The site considered here, on bacterial 2-C-methyl-D-erythritol 4-phosphate cytidylyltransferase, posed a mixed chemical problem. Its helical surface and neighbouring loops set leucines and tyrosines among charged side chains, so a binder had to cover greasy patches without burying charges unpaired. Nothing here was measured; all structures and effects were predicted.

Target sequence: MKLGVIIASAGQSKRLGHNKVLMELGSKPVLLYSLEKFLAIKTLSELVIVIRAQDEMDVRDILSRAGYSHSKIKVVQGGKERQDSVHIGLKSLVDSDIVAVHDGARPFISLDLILKLIKEAEDNPAVIPALPVKETIKTVKNGYVESTPDREFLWSVQTPQVFKYEILINAYERAYKDNFYGTDDSSLVERLGYKVKVVEGEYTNMKITTKEDLLLARRYLELLGL

Starting minibinder: DADSLIDILFKLLDLALEKIKSGPFSEEEMEAFKKNLRKLFEEIIEELKEEGISEEEVEKLYARMDEIIAEAEKFNAKNMEKLREFLDEEDEQ

Folding the sequences together gives this model.
């Protein structure tokens, strides 16, 4: 199966004050760490980085200095919301049987987890990595606790999320017809009645959303000797 | 502040342990990992001392680091045993 990859990097982190994927993590920006494991996948057909318009020049410079000018990598400008940006990325794919959608702010995705997700996508229309939640979760309405869901059945979702291309593109088209915005890509496929397979994720596959996350990520790289 | 530094320290220890669980480390890799962890731990402890942490609290934090390192070594020993079993099976083919 030919793999298409979408790196969602068009978001602005209000907590960091600027695009976190362009911030240096070690010897290179967060963005490069987030995409480079996918370049080792033998079935990779195309990789699309979806970015903010104002970041395009910086991203192209980063890719050029890293030696990716002639690679399977495309850069496209995103839309208003994350869902719009991923949709633009999906429409730019021309030769993919399965699609991995990955957050550009997740620099520590492992090759083993990627390969496991791709393997599961052979027999499943949608596969996502997740970890059981450690904390008690409450539903809250109007400032009051509504309920306490059973934590045993609650999982924290990560990326990459892997889908059959036709299923994901159809899920996006239906979401727009219904004027629906989901919180992740698998929720759009779930809405169509498809089963979403869960694979155990990795605690090290953190998403950088705050200044504290970036500091932790830098220390973690130092720990690894990188 | 001190609470933030302690939070970062415990998150780093958790990430360290999860990394060791992910696959076997050679003796050299394990020693380098432990050296890096001790260096980072000491840097955070020095910042905590500037925030007024007591010597008793410092001793408890070092004891926690030692517990995590011992646990990491146990996980790595299990992973190395699994690797030896895998290689023995490959040699028989």
């Amino acid at each position: 199966m030919k793999l298409g990859v979408i790196i969602a990097s068009a978001g602005q982190s209000k907590r960091l004050g600027h695009n976190k994927v362009l911030m240096e993590l070690g010897s290179k920006p967060v963005l490069l760490y987030s995409l480079e494991k996918f370049l080792a996948i033998k079935t990779l057909s195309e990789l699309v980085i979806v970015i903010r318009a104002q970041d395009e020049m910086d991203v192209r410079d980063i890719l050029s200095r890293a030696g990716y000018s002639h690679s399977k990598i495309k850069v496209v400008q995103g839309g208003k919301e994350r869902q719009d940006s991923v949709h633009i990325g999906l429409k730019s794919l021309v030769d993919s049987d399965i699609v991995a959608v990955h957050d550009g702010a997740r620099p520590f995705i492992s090759l083993d987890l990627i390969l496991k997700l791709i393997k599961e996508a052979e027999d499943n229309p949608a596969v996502i990595p997740a970890l059981p939640v450690k904390e008690t979760i409450k539903t809250v309405k109007n400032g009051y606790v509504e309920s306490t869901p059973d934590r045993e059945f609650l999982w924290s979702v990560q990326t990459p999320q892997v889908f059959k291309y036709e299923i994901l593109i159809n899920a996006y088209e239906r979401a727009y017809k219904d004027n629906f915005y989901g919180t992740d890509d698998s929720s759009l496929v779930e809405r169509l009645g498809y089963k979403v397979k869960v694979v155990e994720g990795e605690y090290t596959n953190m998403k950088i959303t705050t200044k504290e996350d970036l500091l932790l990520a830098r220390r973690y790289l130092e720990l690894l000797g990188l | 502040d001190a609470d933030s530094l302690i939070d970062i320290l415990f998150k780093l220890l958790d990430l360290a342990l999860e990394k060791i669980k992910s696959g076997p480390f050679s003796e050299e890799e394990m020693e380098a990992f432990k050296k890096n962890l001790r260096k980072l731990f000491e840097e955070i402890i020095e910042e905590l001392k500037e925030e007024g942490i007591s010597e008793e609290e410092v001793e408890k934090l070092y004891a926690r680091m030692d517990e995590i390192i011992a646990e990491a070594e146990k996980f790595n020993a299990k992973n190395m045993e699994k690797l030896r079993e895998f290689l023995d099976e490959e040699d028989e083919q």

Each design was made from the template, the best binder up to that point. Residues numbered below 100 belong to the binder, and those above 100 to the target.

## Design 1: three leucines

The substitutions were p.Leu12Tyr, p.Leu15Ile and p.Leu37Ile. In helix 1, Leu12 had rested against the target's Leu216, Arg219, Tyr220 and Leu223, and Leu15 against Thr204, Leu216 and Tyr220; in helix 2, Leu37 had met Leu223. Adding all three was predicted to make binding far weaker. No reliable complex emerged. Extra bulk or altered branching may have spoiled the central fit, but no single substitution could be blamed.

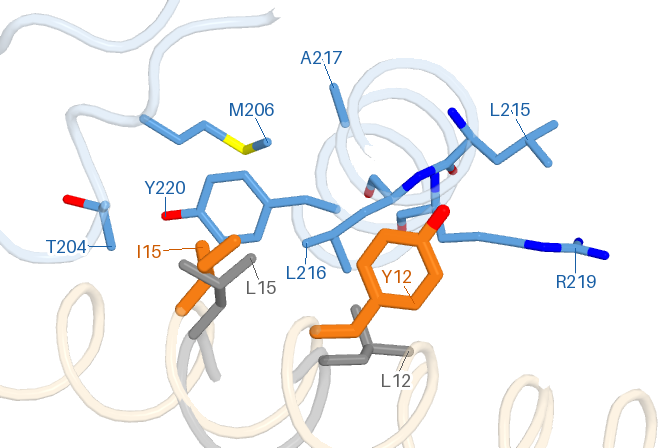
p.Leu12Tyr and p.Leu15Ile laid onto the template's pose near Leu216, Arg219 and Tyr220, with old side chains gray, new ones orange and target residues blue. Here and below, any dashes link polar atoms that lie close in one sampled model; the text counts only contacts that most of the models share.

## Design 2: position 7

In helix 1, p.Asp7Asn replaced an aspartate with no lasting target contact. Predicted affinity improved over the template. Asn7 made no lasting contact either, but Ile8 now reached the target's Leu215 and Glu47 formed a salt bridge with Arg219. Removing a negative charge may have eased the approach to the site's acidic residues. This became the template.

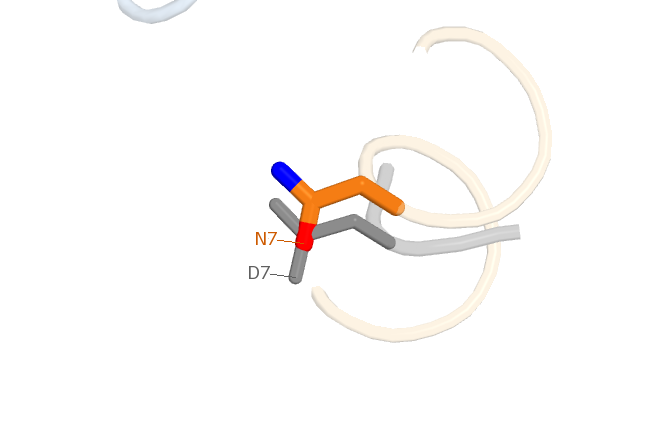
p.Asp7Asn, with no target residue close enough to draw.

## Design 3: both helices

This design combined p.Lys11His, p.Asn36Phe and p.Leu37Ile. Lys11 had lain against the target's Leu216, while Asn36 and Leu37 touched Leu223, Asn36 also hydrogen-bonding to its backbone. The variant was predicted to bind far less tightly than the template. Its placement was too uncertain to read contacts from, leaving the cause unresolved.

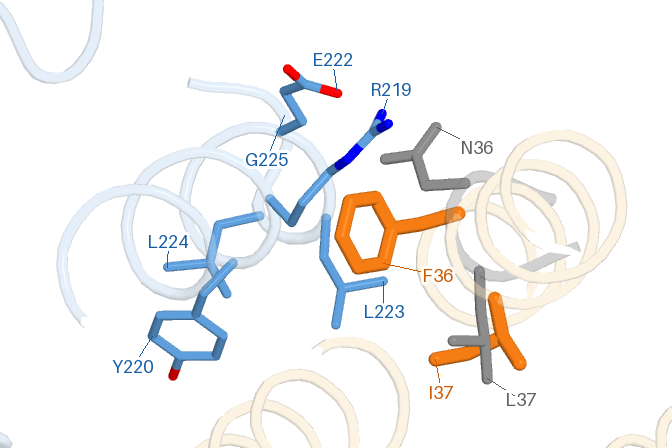
p.Asn36Phe and p.Leu37Ile laid onto the template's pose near Glu222, Leu223 and Leu224.

## Design 4: position 36

Here p.Asn36Phe alone replaced the amide that bonded to the target's Leu223 backbone. With it introduced, predicted affinity fell sharply. Again no dependable pose was found. Phenylalanine's side chain cannot supply that hydrogen bond, a plausible reason, and this substitution could by itself have accounted for design 3.

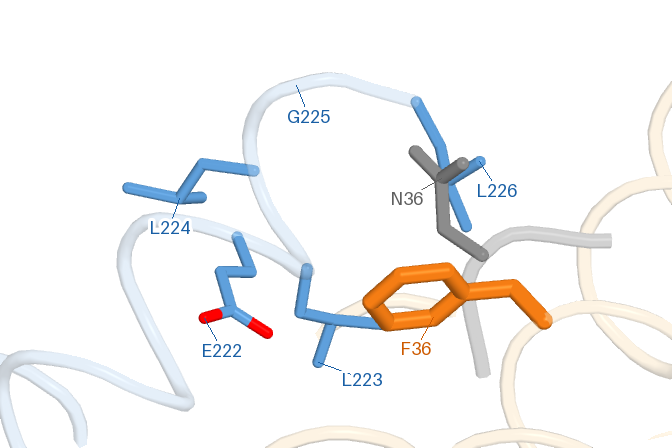
p.Asn36Phe beside Glu222, Leu223, Leu224 and Gly225.

## Design 5: position 47

In helix 2, p.Glu47Pro replaced a salt-bridge partner of the target's Arg219. The computed verdict was a large loss. Pro47 had no stable contact, and the interface shifted: Ile8 left Leu215 and Leu40 left Arg219 and Glu222, while Ala16 met Leu223, Phe25 met Leu224 and Asn36 bonded to the Glu222 backbone. Besides removing the charge, proline, which lacks a backbone NH, probably distorted the helix.

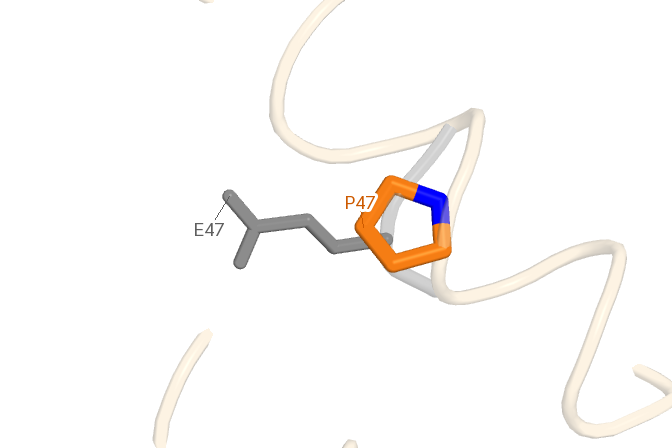
p.Glu47Pro, with the old binder laid onto the new pose and no target residue close enough to draw.

## Design 6: position 40

The substitution p.Leu40Met altered a helix 2 leucine nestled against the target's Arg219, Glu222 and Leu223. It was expected to make binding weaker. Met40 touched the same residues, so contacts did not explain the decline; perhaps its flexible chain cost more to hold still.

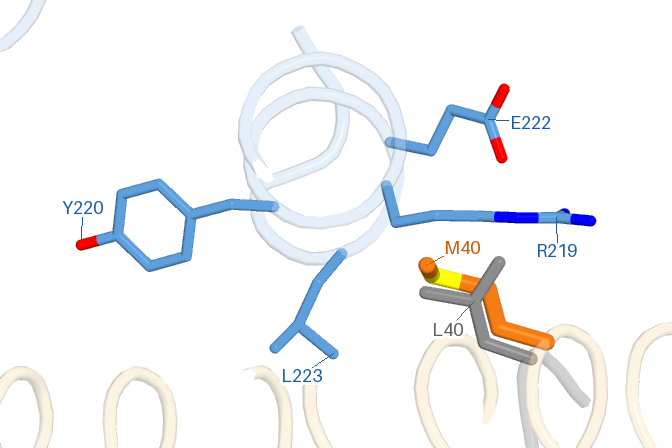
p.Leu40Met against Arg219, Glu222 and Leu223.

## Design 7: position 43

In helix 2, p.Glu43Val replaced a glutamate that paired with the target's Arg219 but also sat near the like-charged Glu222. Predicted affinity declined from the template. Val43 kept no regular contact, suggesting that the salt bridge had been worth more than the repulsion cost.

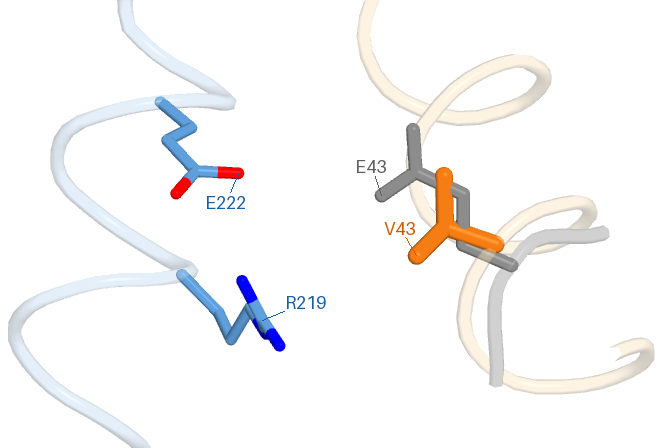
p.Glu43Val near Arg219 and Glu222.

## Design 8: position 40 again

With p.Leu40Ile, an isomer replaced the leucine touching the target's Arg219, Glu222 and Leu223. This variant was predicted to bind more tightly than the template. Ile40 kept those neighbours, and Asn7 gained a hydrogen bond to Glu212. Given methionine's result, a compact side chain branched near the backbone may have seated the binder better. This became the template.

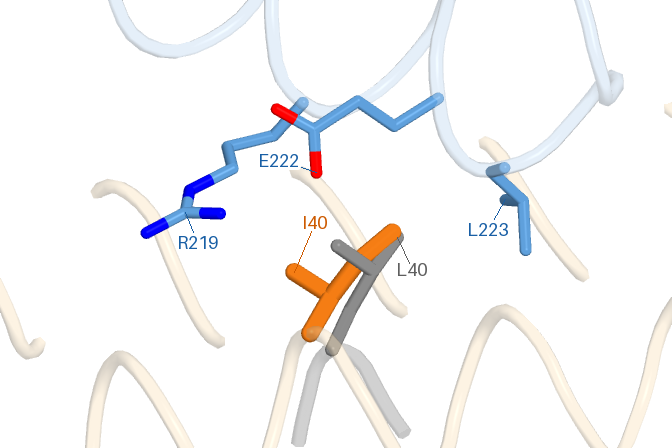
p.Leu40Ile against Arg219, Glu222 and Leu223.

## Design 9: position 4

Early in helix 1, p.Ser4Ala removed the hydroxyl from a serine that only grazed the target's Glu212. Predicted affinity held about steady. Ala4 grazed it too, and Asn7 lost its hydrogen bond there, suggesting that this bond mattered little. The template was kept.

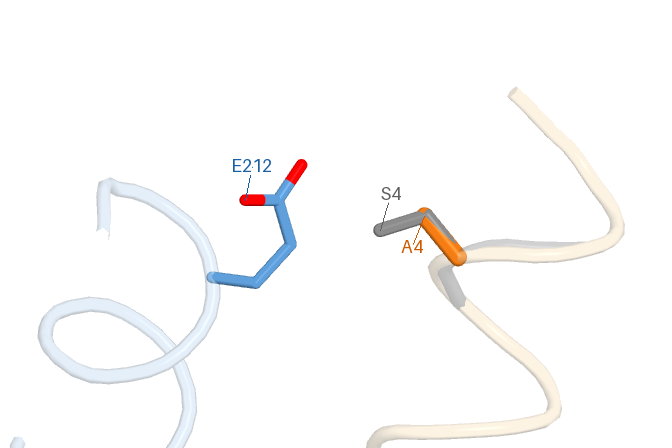
p.Ser4Ala near Glu212.

## Design 10: positions 8, 18 and 37

This design joined p.Ile8Val, p.Glu18Met and p.Leu37Ile. Ile8 had covered the target's Glu212, Leu215 and Leu216, Glu18 had leaned on Tyr203, and Leu37 on Leu223. The computed verdict was a heavy loss. The shorter Val8 no longer reached Glu212, but Met18 and Ile37 kept their partners, which hardly explained so large a drop. Every design containing p.Leu37Ile had fared badly, though it was never tried alone.

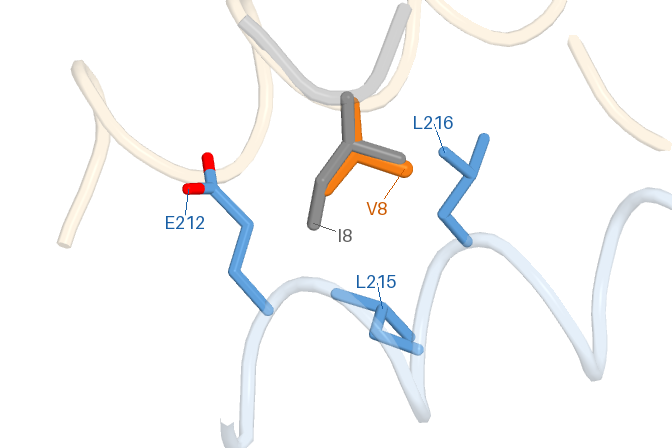
p.Ile8Val beside Glu212, Leu215 and Leu216.

## Design 11: positions 7, 18 and 44

The substitutions were p.Asn7Tyr, p.Glu18Asp and p.Ile44Val. Asn7 had bonded to the target's Glu212, Glu18 had touched Tyr203, and Ile44 had brushed Arg219. Together they were expected to make little difference to binding. Tyr7 only skimmed Glu212, Asp18 and Val44 kept their neighbours, and the Leu15–Met206 contact and Glu47–Arg219 bridge disappeared. These interactions may have been dispensable, or opposing effects may have cancelled. The template stayed.

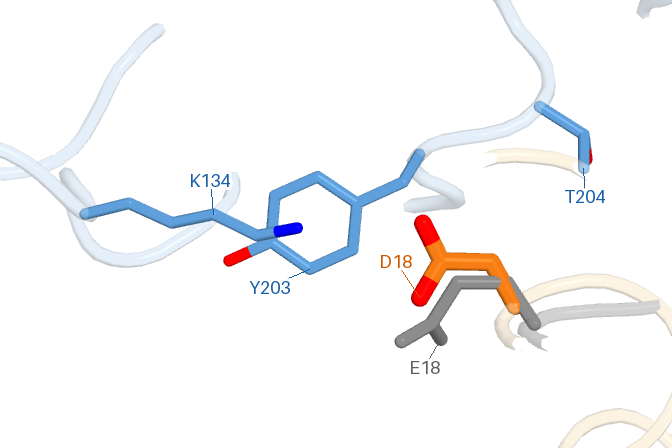
p.Glu18Asp near Lys134, Tyr203 and Thr204.

## Design 12: positions 11, 14 and 36

This design combined p.Lys11Arg, p.Asp14Lys and p.Asn36Arg. Lys11 had touched the target's Leu216, Asp14 had no consistent partner, and Asn36 had bonded to the Leu223 backbone. Predicted affinity improved over the template. Arg11 retained Leu216 and added salt bridges to Glu212 and Asp213. Lys14 reached Tyr203, as did Leu15, which left Met206. Arg36 preserved the backbone bond and extended to Gly225. Long, positive side chains probably suited this acidic site, although the credit could not be divided. All three entered the template.

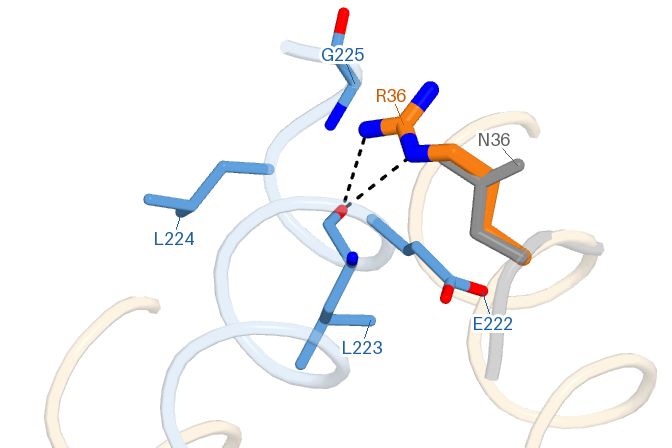
p.Asn36Arg beside Glu222, Leu223, Leu224 and Gly225.

## Design 13: position 36 again

The substitution p.Arg36Tyr replaced the arginine that bonded to the target's Leu223 backbone and touched Gly225. The variant was predicted to bind much less tightly than the template. Tyr36 still touched Leu223 but bonded to Glu222 instead. Glu18 gained Thr204, while Ser4 lost a hydrogen bond to Glu212, Ile8 left Leu215 and Leu12 left Tyr220. As with phenylalanine, a rigid ring apparently could not replace a side chain that donated to the Leu223 backbone.

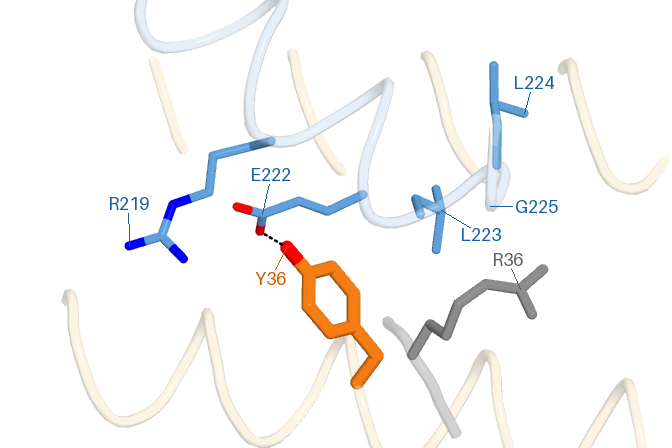
p.Arg36Tyr near Glu222, Leu223 and Gly225.

## Design 14: position 19

In helix 1, p.Lys19His changed a lysine lying against the target's Leu224. Predicted affinity remained about level. His19 made the same contact, which seemingly did not require lysine's charge. The template was retained.

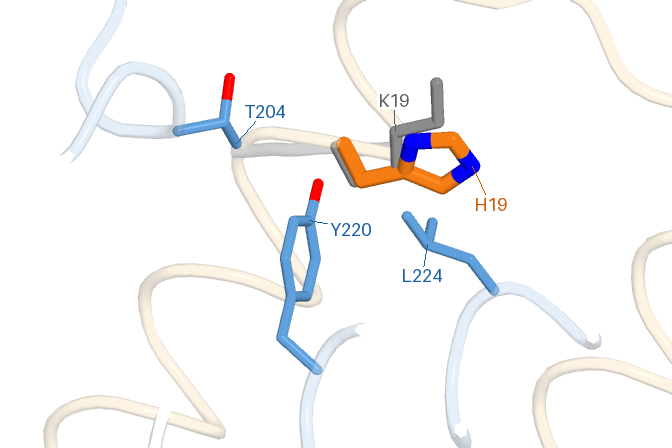
p.Lys19His near Thr204, Tyr220 and Leu224.

## Design 15: position 30

In helix 2, p.Met30Phe replaced a methionine with no persistent target contact. The computed verdict was neutral. Phe30 also stayed off the interface, which probably explained the indifference, and it was not carried forward.

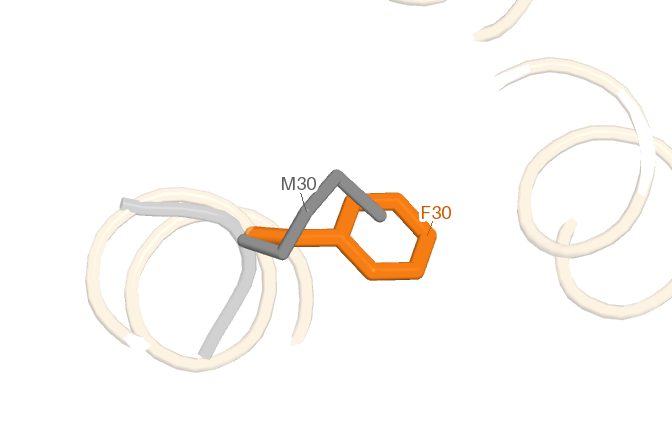
p.Met30Phe, with no target residue close enough to draw.

## Design 16: positions 11, 33 and 47

The substitutions were p.Arg11Phe, p.Phe33Arg and p.Glu47Ile. Arg11 had paired with the target's Glu212 and Asp213, Phe33 had covered Leu223, and Glu47 had paired with Arg219. Adding them was predicted to make binding far weaker. No trustworthy pose resulted. Removing charge partners while placing a charge beside a leucine was a likely cause, though the effects could not be separated.

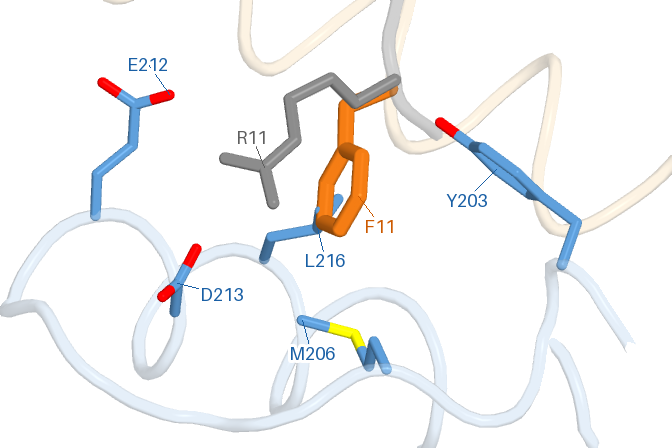
p.Arg11Phe laid onto the template's pose near Glu212, Asp213 and Leu216.

## What this target wants

Design 12 was the best overall, carrying p.Asp7Asn, p.Lys11Arg, p.Asp14Lys, p.Asn36Arg and p.Leu40Ile. It had a confidently modelled interface and was predicted to bind far better than the starting binder.

Final sequence: DADSLINILFRLLKLALEKIKSGPFSEEEMEAFKKRLRKIFEEIIEELKEEGISEEEVEKLYARMDEIIAEAEKFNAKNMEKLREFLDEEDEQ

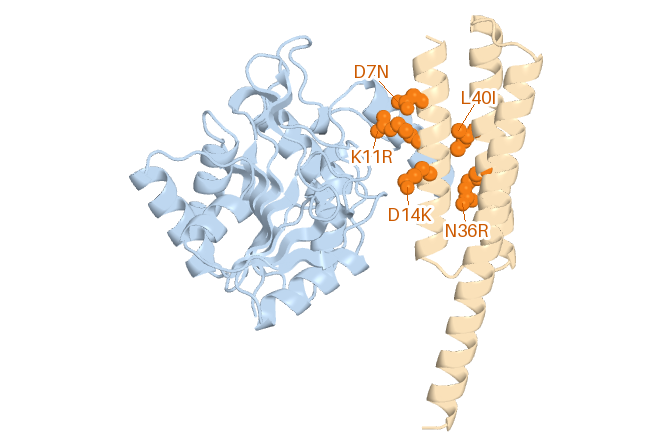
The final complex, with the target pale blue, the binder pale orange and side chains that differ from the start as orange spheres.

The predictions favored a nonpolar centre: binder residues Ile8, Leu12 and Leu15 around the target's Leu216, and Phe33, Leu37 and Ile40 around its Leu223. At position 40, isoleucine beat leucine, which beat methionine. Around this centre they favored matched polar groups: an uncharged residue at 7, Glu43 facing the target's Arg219, and a non-aromatic donor at 36 for its Leu223 backbone. Arg11 by the target's Glu212 and Asp213, Lys14 by Tyr203 and Arg36 were supported as a set. Positions 4, 19 and 30 tolerated the changes tried.

The predictions argued against aromatic rings at 36, proline at 47, giving up the salt bridge at 43, and changing several residues at once where this disturbed the nonpolar centre.